Nanobody variants against the fructose-specific PTS IIA component from Bacillota

Target, the fructose-specific IIA component of the phosphotransferase system (PTS): MEIIELFDESTMNLNLQGETKDQIIEEMVTLLDEGGVLADKDDYKKAIYAREEQSSTGLGFDIAIPHAKTAAVKTARVAFGKSDKGFDFGAEDGTKAHLIFMIAATDTDSNLHLQALATLSRNLIKADFRAKLLAANTAGEVMDVLKTL

Starting nanobody (VHH): EVQLVESGGGVVQPGGSLRLSCAASGFPFAYYLMSWVRQAPGKGPEWVSSIMGNNVDTLYADSVKGRFTISRDNSKNTLYLQMNSLRPEDTALYYCARDVLDKEDVLEFFSGDHSSQGTLVTVSS

A model of the two together, with the target as the first chain:
């Protein structure tokens, strides 16, 4: 499966308003729920928090990649979010993030979320890839950058 | 330039334990998914386990689940496999690998040019 198949413009928000981890998680979970991919919004949110309790998914480099695999997801999806002002996602160095990828995997996909996480992480350490995402002003432009994965 | 060096193999009785290590260099280790794969004499190659750079997200083959534990130390660029309750069927040459998650990846790893010799685990009475 190509990672680009997990993205859709309906689950992208280039103008996130949250400043805190809780606010950003709520915005991103709502984005996925409104995109029709969650069977249970509250259970999915609980799974995201359960994963965050093990260790923060703030990657560094301006990025967070929260993820969960759960029966509360009916269609696998990666939601994309961007904030010009930045938000706190619990990075150990205290830096803010401006980009977030929230990975929703179904309970039956044994390794899809790890495949997505690995592919995203390898590309997001590249400064020019991050710069293209930060410069994108539309969901279509984000999709164009993501197609280079 | 990428180098992966396995160690920790040996001969052990059924029910015993071994801890494998893999020293990595030449790439940003912490950002790569790392895996253990193995090949036994007369058997096809097999994916064993994978771990993300976050040292939390792990996956295991059914044949080793509950007996093997994958881990990593990103400050030392080292991947580990703790193998408990070893069985004769675990006898194999073990390799560490980058980005190996499914059967296609395993086949490509063993058919291609890989940079390491692996570490031999022999489980016999």
């Amino acid at each position: 499966m190509e990672i680009i198949e997990l993205f859709d413009e309906s689950t992208m928000n280039l103008n996130l308003q949250g400043e805190t981890k809780d606010q950003i998680i709520e915005e991103m979970v709502t984005l996925l729920d409104e995109g029709g991919v969650l069977a249970d919004k509250d259970d999915y949110k609980k799974a995201i928090y359960a994963r965050e309790e093990q260790s923060s998914t703030g990657l560094g480099f301006d990025i967070a990649i929260p993820h969960a695999k759960t029966a509360a997801v009916k269609t696998a999806r990666v939601a994309f979010g961007k904030s010009d002002k930045g938000f706190d996602f619990g990075a150990e160095d205290g830096t803010k993030a401006h980009l977030i990828f929230m990975i929703a995997a179904t309970d039956t996909d044994s390794n899809l979320h790890l495949q997505a996480l690995a592919t995203l992480s390898r590309n997001l350490i590249k400064a020019d890839f991050r710069a293209k995402l930060l410069a994108a002003n539309t969901a279509g432009e984000v999709m164009d950058v993501l197609k280079t994965l | 330039e990428v180098q992966l060096v396995e160690s920790g193999g040996g001969v052990v009785q059924p029910g015993g334990s071994l801890r494998l290590s893999c020293a990595a260099s030449g790439f940003p280790f912490a950002y790569y998914l790392m895996s253990w794969v193995r090949q036994a004499p007369g058997k096809g190659p097999e994916w064993v386990s994978s771990i993300m750079g976050n040292n939390v997200d792990t996956l295991y083959a059914d044949s080793v689940k509950g007996r093997f534990t994958i881990s990593r130390d990103n400050s030392k660029n080292t991947l580990y496999l703790q193998m408990n309750s070893l069985r004769p069927e675990d006898t194999a040459l073990y390799y560490c690998a980058r980005d190996v998650l499914d059967k296609e990846d395993v086949l490509e790893f063993f058919s291609g040019d890989h940079s390491s010799q692996g570490t031999l685990v022999t489980v016999s009475s």

The site consisted mostly of target helices, including Arg51, Gln54 and the stretch from Leu114 to Ile125, with His67 on a strand and Leu59, Phe61 and Asn111 in loops. It mixed hydrophobic surface with polar and positively charged side chains. Everything said here about structure and binding was computed rather than measured. Numbering is sequential along each chain and follows no antibody scheme. All changes were in the binder, and each mutant was built on and compared with the running best, initially the starting nanobody.

The first mutant had phenylalanine in place of Tyr31 and proline in place of Asp57, and its predicted affinity was lower. Tyr31 had rested against target Leu59, Phe61 and Ile125, while Asp57 had formed a salt bridge with target Arg51 and a hydrogen bond to His67. The mutant could not be placed reliably. Proline removes the charge and restricts the backbone, but its effect could not be separated from that of losing the tyrosine hydroxyl.

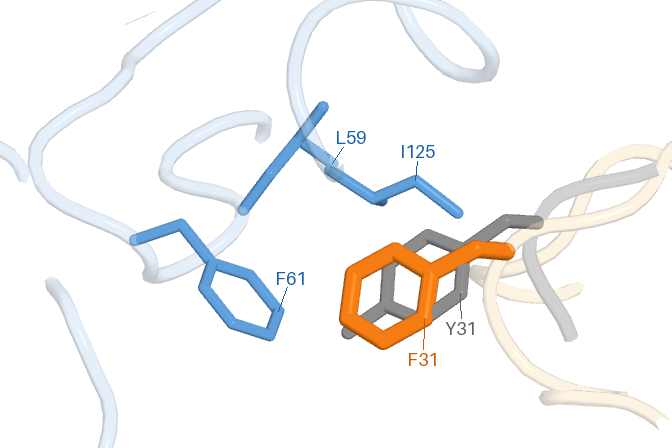
Phenylalanine (orange) in place of binder Tyr31 (gray), with target Leu59, Phe61 and Ile125 in blue. Each close-up shows one of several predicted models, with close polar atoms joined by dashes; the text counts only contacts that most of the models share.

Glycine in place of Val56 underperformed in silico. Valine had leaned on target Gln54, and no dependable binding arrangement emerged without it. Glycine probably gave up that contact and made the loop more flexible.

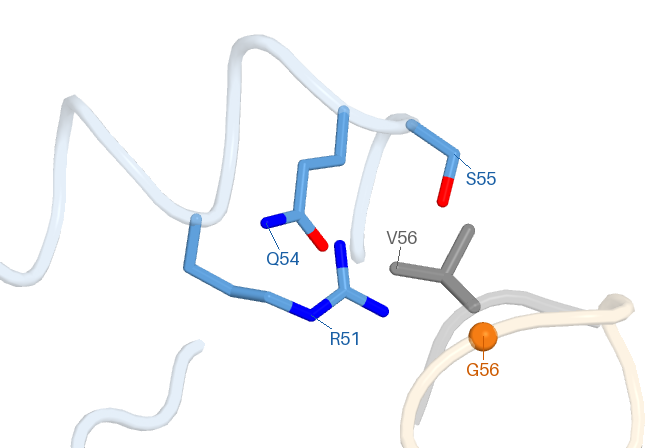
Glycine in place of binder Val56, with target Arg51, Gln54 and Ser55.

With phenylalanine in place of Met52 and tyrosine in place of Asp57, predicted affinity was lower. Met52 had covered a hydrophobic patch formed by target Leu114, Leu117 and Ala118, and Asp57 had paired with target Arg51. The new complex was uncertain, so crowding by the rings and loss of the salt bridge both remained possible causes.

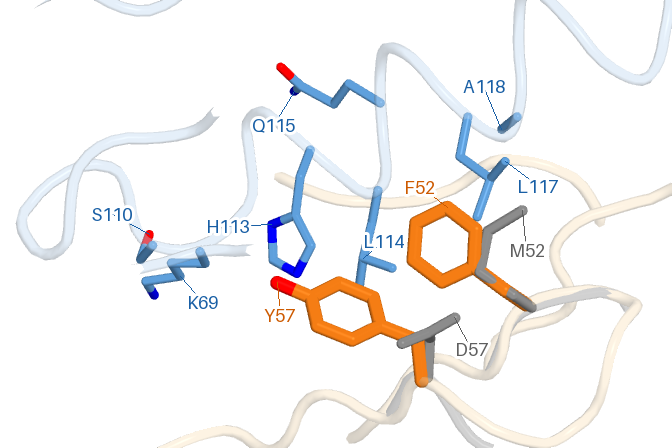
Phenylalanine and tyrosine in place of binder Met52 and Asp57, overlaid on the earlier pose near target Lys69, His113, Leu114, Leu117 and Ala118.

A mutant with aspartate in place of Met52 and serine in place of Gly112 underperformed in silico. Its position on the target was unresolved. Binder Gly112 had made no lasting contact, so a charge facing the hydrophobic patch was the likelier cause, although neither change was tested alone.

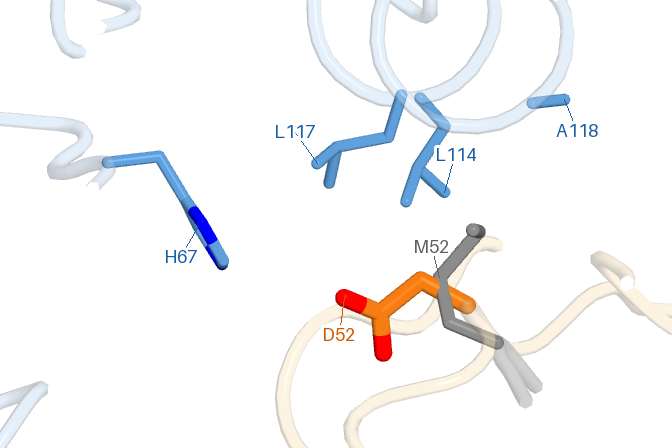
Aspartate in place of binder Met52, with target His67, Leu114, Leu117 and Ala118.

Arginine in place of Ala30 outperformed the starting nanobody in silico and became the running best. Neither side chain touched the target consistently, so the contacts did not explain the gain.

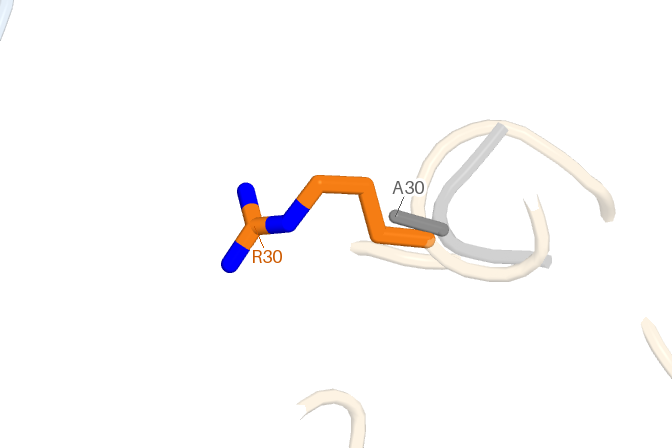
Arginine in place of binder Ala30, with no target residue close enough to draw.

Predicted affinity was far lower with lysine in place of Asp57. The aspartate had engaged target Arg51 and His67, whereas the mutant found no convincing fit. Reversing the charge plausibly turned attraction to the arginine into repulsion.

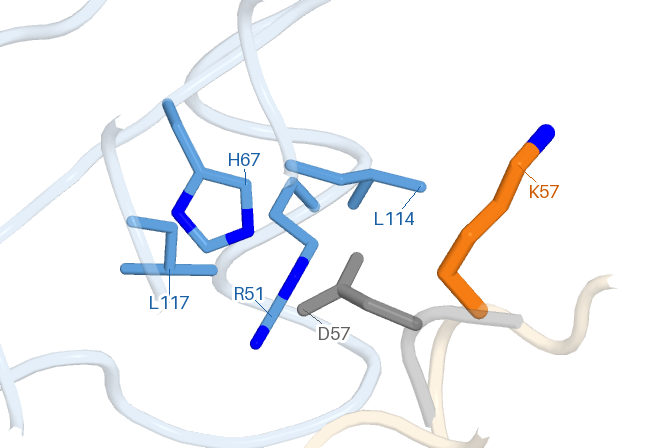
Lysine in place of binder Asp57, with target Arg51, His67, Leu114 and Leu117.

Tyrosine in place of Asn54 underperformed by a wide margin in silico. Asparagine had only grazed target Arg51, Ser55 and His67, leaving little direct contact to lose. The ring may have been too large for that space, though the modelled complex was too uncertain to show it.

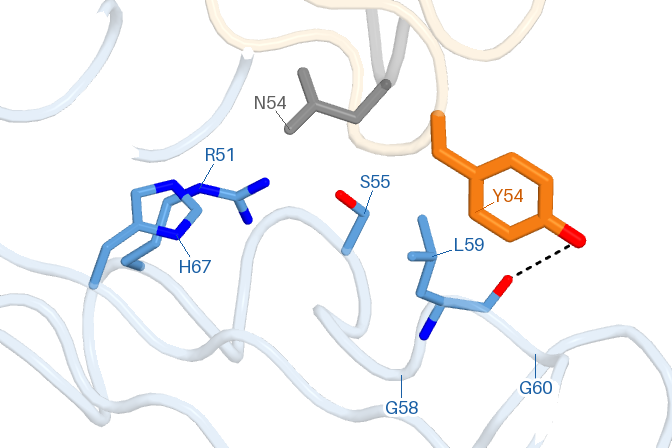
Tyrosine in place of binder Asn54, with target Arg51, Ser55, Leu59 and His67.

Tyrosine in place of Asp57, this time alone, gave much lower predicted affinity. No trustworthy placement was obtained. Tyrosine can form hydrogen bonds but cannot replace the salt bridge to target Arg51, suggesting that this position needed the charge, the small size of aspartate, or both.

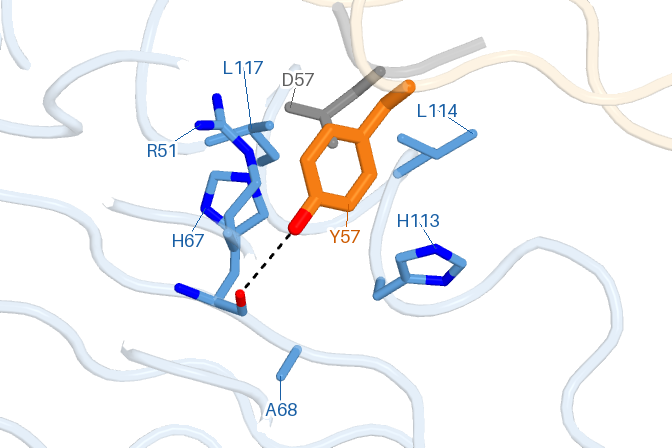
Tyrosine in place of binder Asp57, with target Arg51, His67, His113 and Leu114.

Isoleucine in place of Met52, together with threonine in place of Asp102, gave higher predicted affinity, and both changes joined Arg30 in the running best. Isoleucine stayed against target Leu117 and Ala118 but left Leu114. Threonine only brushed target Gln115, to which aspartate had hydrogen-bonded, while binder Asn54 gained a hydrogen bond to target Ser55. A stiffer hydrophobic residue at 52 may have settled that loop, but neither change could be credited alone.

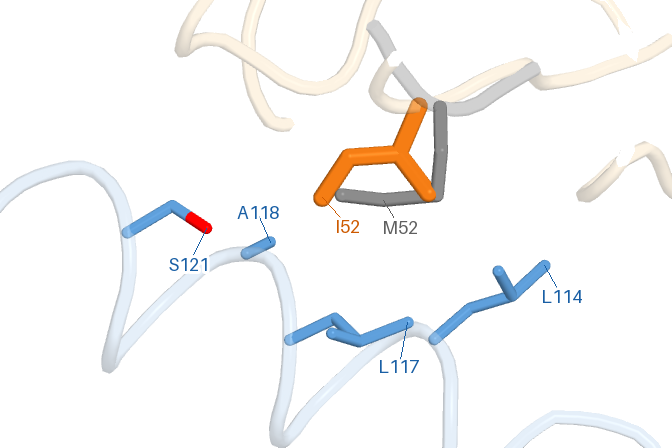
Isoleucine in place of binder Met52, with target Leu114, Leu117, Ala118 and Ser121.

The mutant with serine in place of Ile52 greatly underperformed in silico. Where isoleucine had sat against target Leu117 and Ala118, serine scarcely reached Leu114 and Leu117, and the nanobody shifted on the target. A small polar side chain probably left the hydrophobic patch poorly covered.

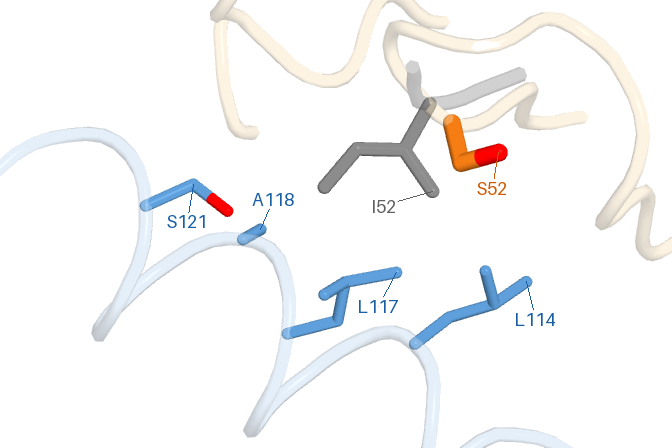
Serine in place of binder Ile52, with target Leu114, Leu117, Ala118 and Ser121.

Histidine in place of Leu101 lowered predicted affinity. Leucine had lain against target Asn111, Leu114 and Gln115. Histidine kept the Gln115 contact and made a backbone hydrogen bond with Asn111, but lost Leu114. The polar interaction apparently did not repay the lost hydrophobic packing.

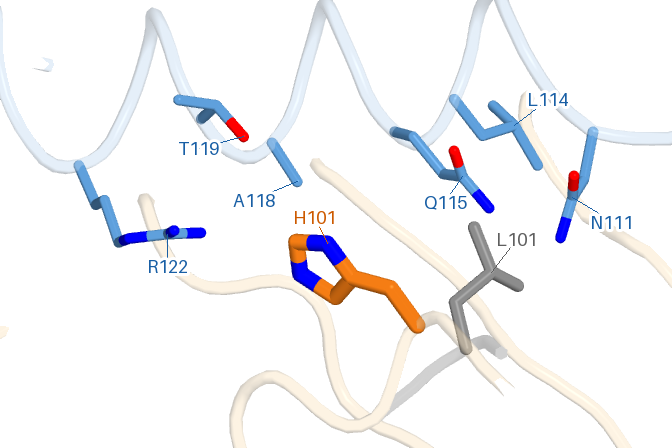
Histidine in place of binder Leu101, with target Asn111, Leu114, Gln115 and Ala118.

Combining glutamine in place of Asp57 with phenylalanine in place of Leu101 left predicted affinity far lower. The new contacts could not be assigned with confidence. Glutamine lacks the charge that had paired with target Arg51, and phenylalanine may have fitted poorly where leucine had met target Leu114. Either or both could have been responsible.

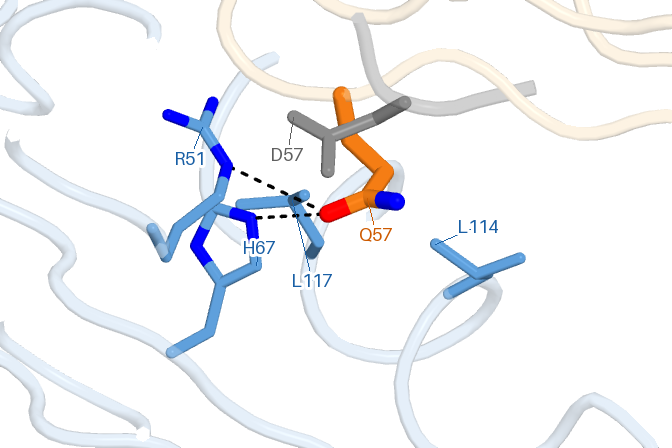
Glutamine in place of binder Asp57, with target Arg51, His67, Leu114 and Leu117.

With tyrosine in place of Asp99, the nanobody underperformed in silico. Aspartate had formed a salt bridge with target Arg122. Tyrosine spread across target Ser121, Arg122 and Ile125 and made a hydrogen bond with Arg122 involving the backbone, yet this broader contact seemed to be worth less than the charge pair.

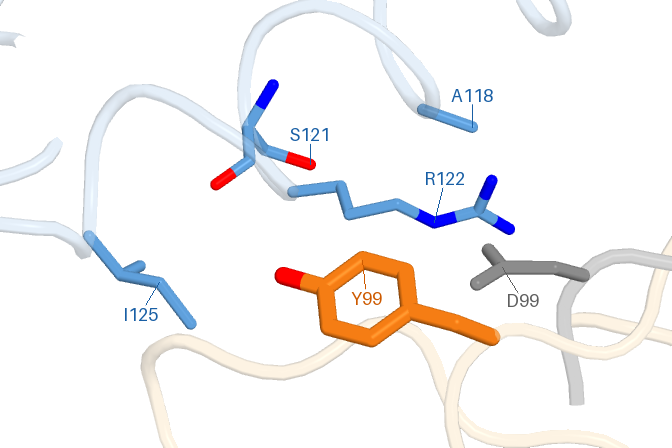
Tyrosine in place of binder Asp99, with target Ala118, Ser121, Arg122 and Ile125.

Glutamine in place of Asp105 gave far higher predicted affinity and was carried into the running best. Neither residue held a stable contact with the target. Elsewhere, binder Tyr31 gained a backbone hydrogen bond with target Ser121, and binder Thr102 settled against target Gln115. The benefit was presumably indirect, perhaps because removing the charge altered how the loop sat.

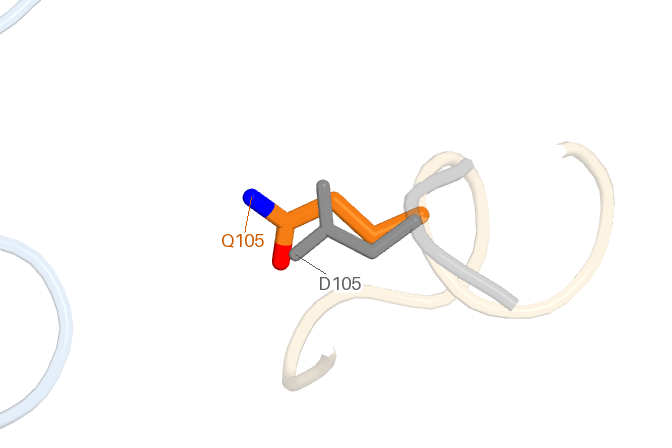
Glutamine in place of binder Asp105, with no target residue near enough to show.

A mutant carrying valine in place of Pro28 and glutamate in place of Val56 underperformed heavily in silico. Position 28 lost its contact with target Ile125. Glutamate kept valine's contacts with target Arg51 and Gln54, adding a salt bridge to Arg51 and a hydrogen bond to Ser55. However, binder Tyr31 lost its bond with target Ser121, and binder Thr102 left target Gln115. These losses may have outweighed the new polar contacts.

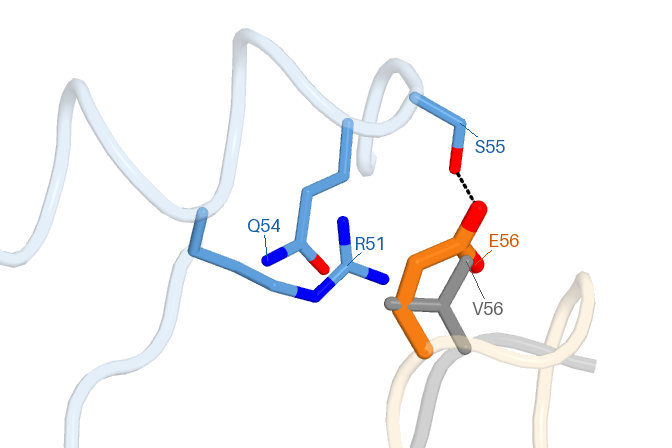
Glutamate in place of binder Val56, with target Arg51, Gln54 and Ser55.

Tryptophan in place of Tyr31 with serine in place of Leu101 made predicted affinity much lower. Tryptophan touched target Phe61, Ser121 and Ile125 but lost Leu59 and the backbone bond with Ser121. Serine hydrogen-bonded to target Asn111 and Gln115 but gave up Leu114. Binder Ile52 reached target Leu114 and binder Gln105 bonded to target Gln115, yet binder Leu33 and Ile52 came off target Ala118, and Thr102 came off Gln115. Together the changes appeared to unsettle packing along the helix.

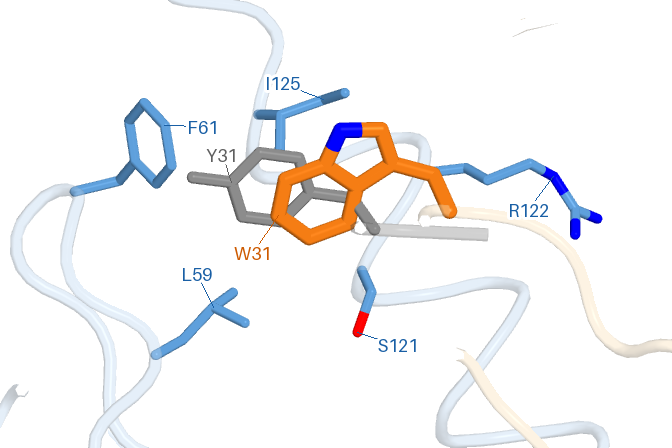
Tryptophan in place of binder Tyr31, with target Leu59, Phe61, Ser121 and Ile125.

Phenylalanine in place of both Tyr32 and the binder's Leu59 strongly underperformed in silico. Position 32 moved from target Arg122 to Ile125, and position 59 from target Asn111 to Leu114. Binder Tyr31 again lost its bond with target Ser121, and binder Thr102 its packing against target Gln115. The new hydrophobic contacts probably came at the expense of the wider fit, though each change's share was unknown.

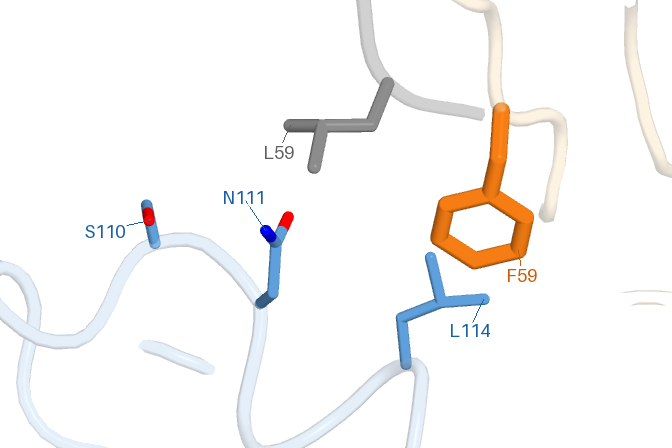
Phenylalanine in place of binder Leu59, with target Ser110, Asn111 and Leu114.

The overall best had arginine in place of Ala30, isoleucine in place of Met52, threonine in place of Asp102 and glutamine in place of Asp105. It far outperformed the start in silico, and its interface was predicted with confidence. Its sequence was: EVQLVESGGGVVQPGGSLRLSCAASGFPFRYYLMSWVRQAPGKGPEWVSSIIGNNVDTLYADSVKGRFTISRDNSKNTLYLQMNSLRPEDTALYYCARDVLTKEQVLEFFSGDHSSQGTLVTVSS

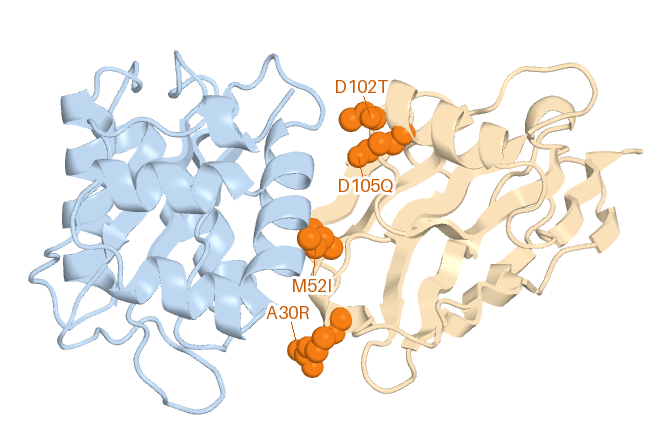
The whole final complex, with the target pale blue, the binder pale orange and side chains that differ from the start as orange spheres.

The predictions favored hydrophobic packing flanked by salt bridges, with binder Asp57 facing target Arg51 and His67, and binder Asp99 facing target Arg122. They favored aliphatic side chains at binder 52 and 101, isoleucine and leucine, which together with Leu33 covered target Leu114, Leu117 and Ala118. Binder Val56 was preferred to glycine beside target Gln54. The best design also kept binder Pro28, Tyr31, Tyr32 and Leu59 in contact, with Tyr31 against target Leu59, Phe61 and Ile125, although these positions, like 102, were changed only in pairs. Away from direct contact, the predictions favored arginine at 30 and glutamine at 105. They disfavored replacing either salt-bridging aspartate, putting polar residues at 52 or 101, and introducing a bulky ring at 54, and new local contacts did not ensure higher predicted affinity when existing ones were lost.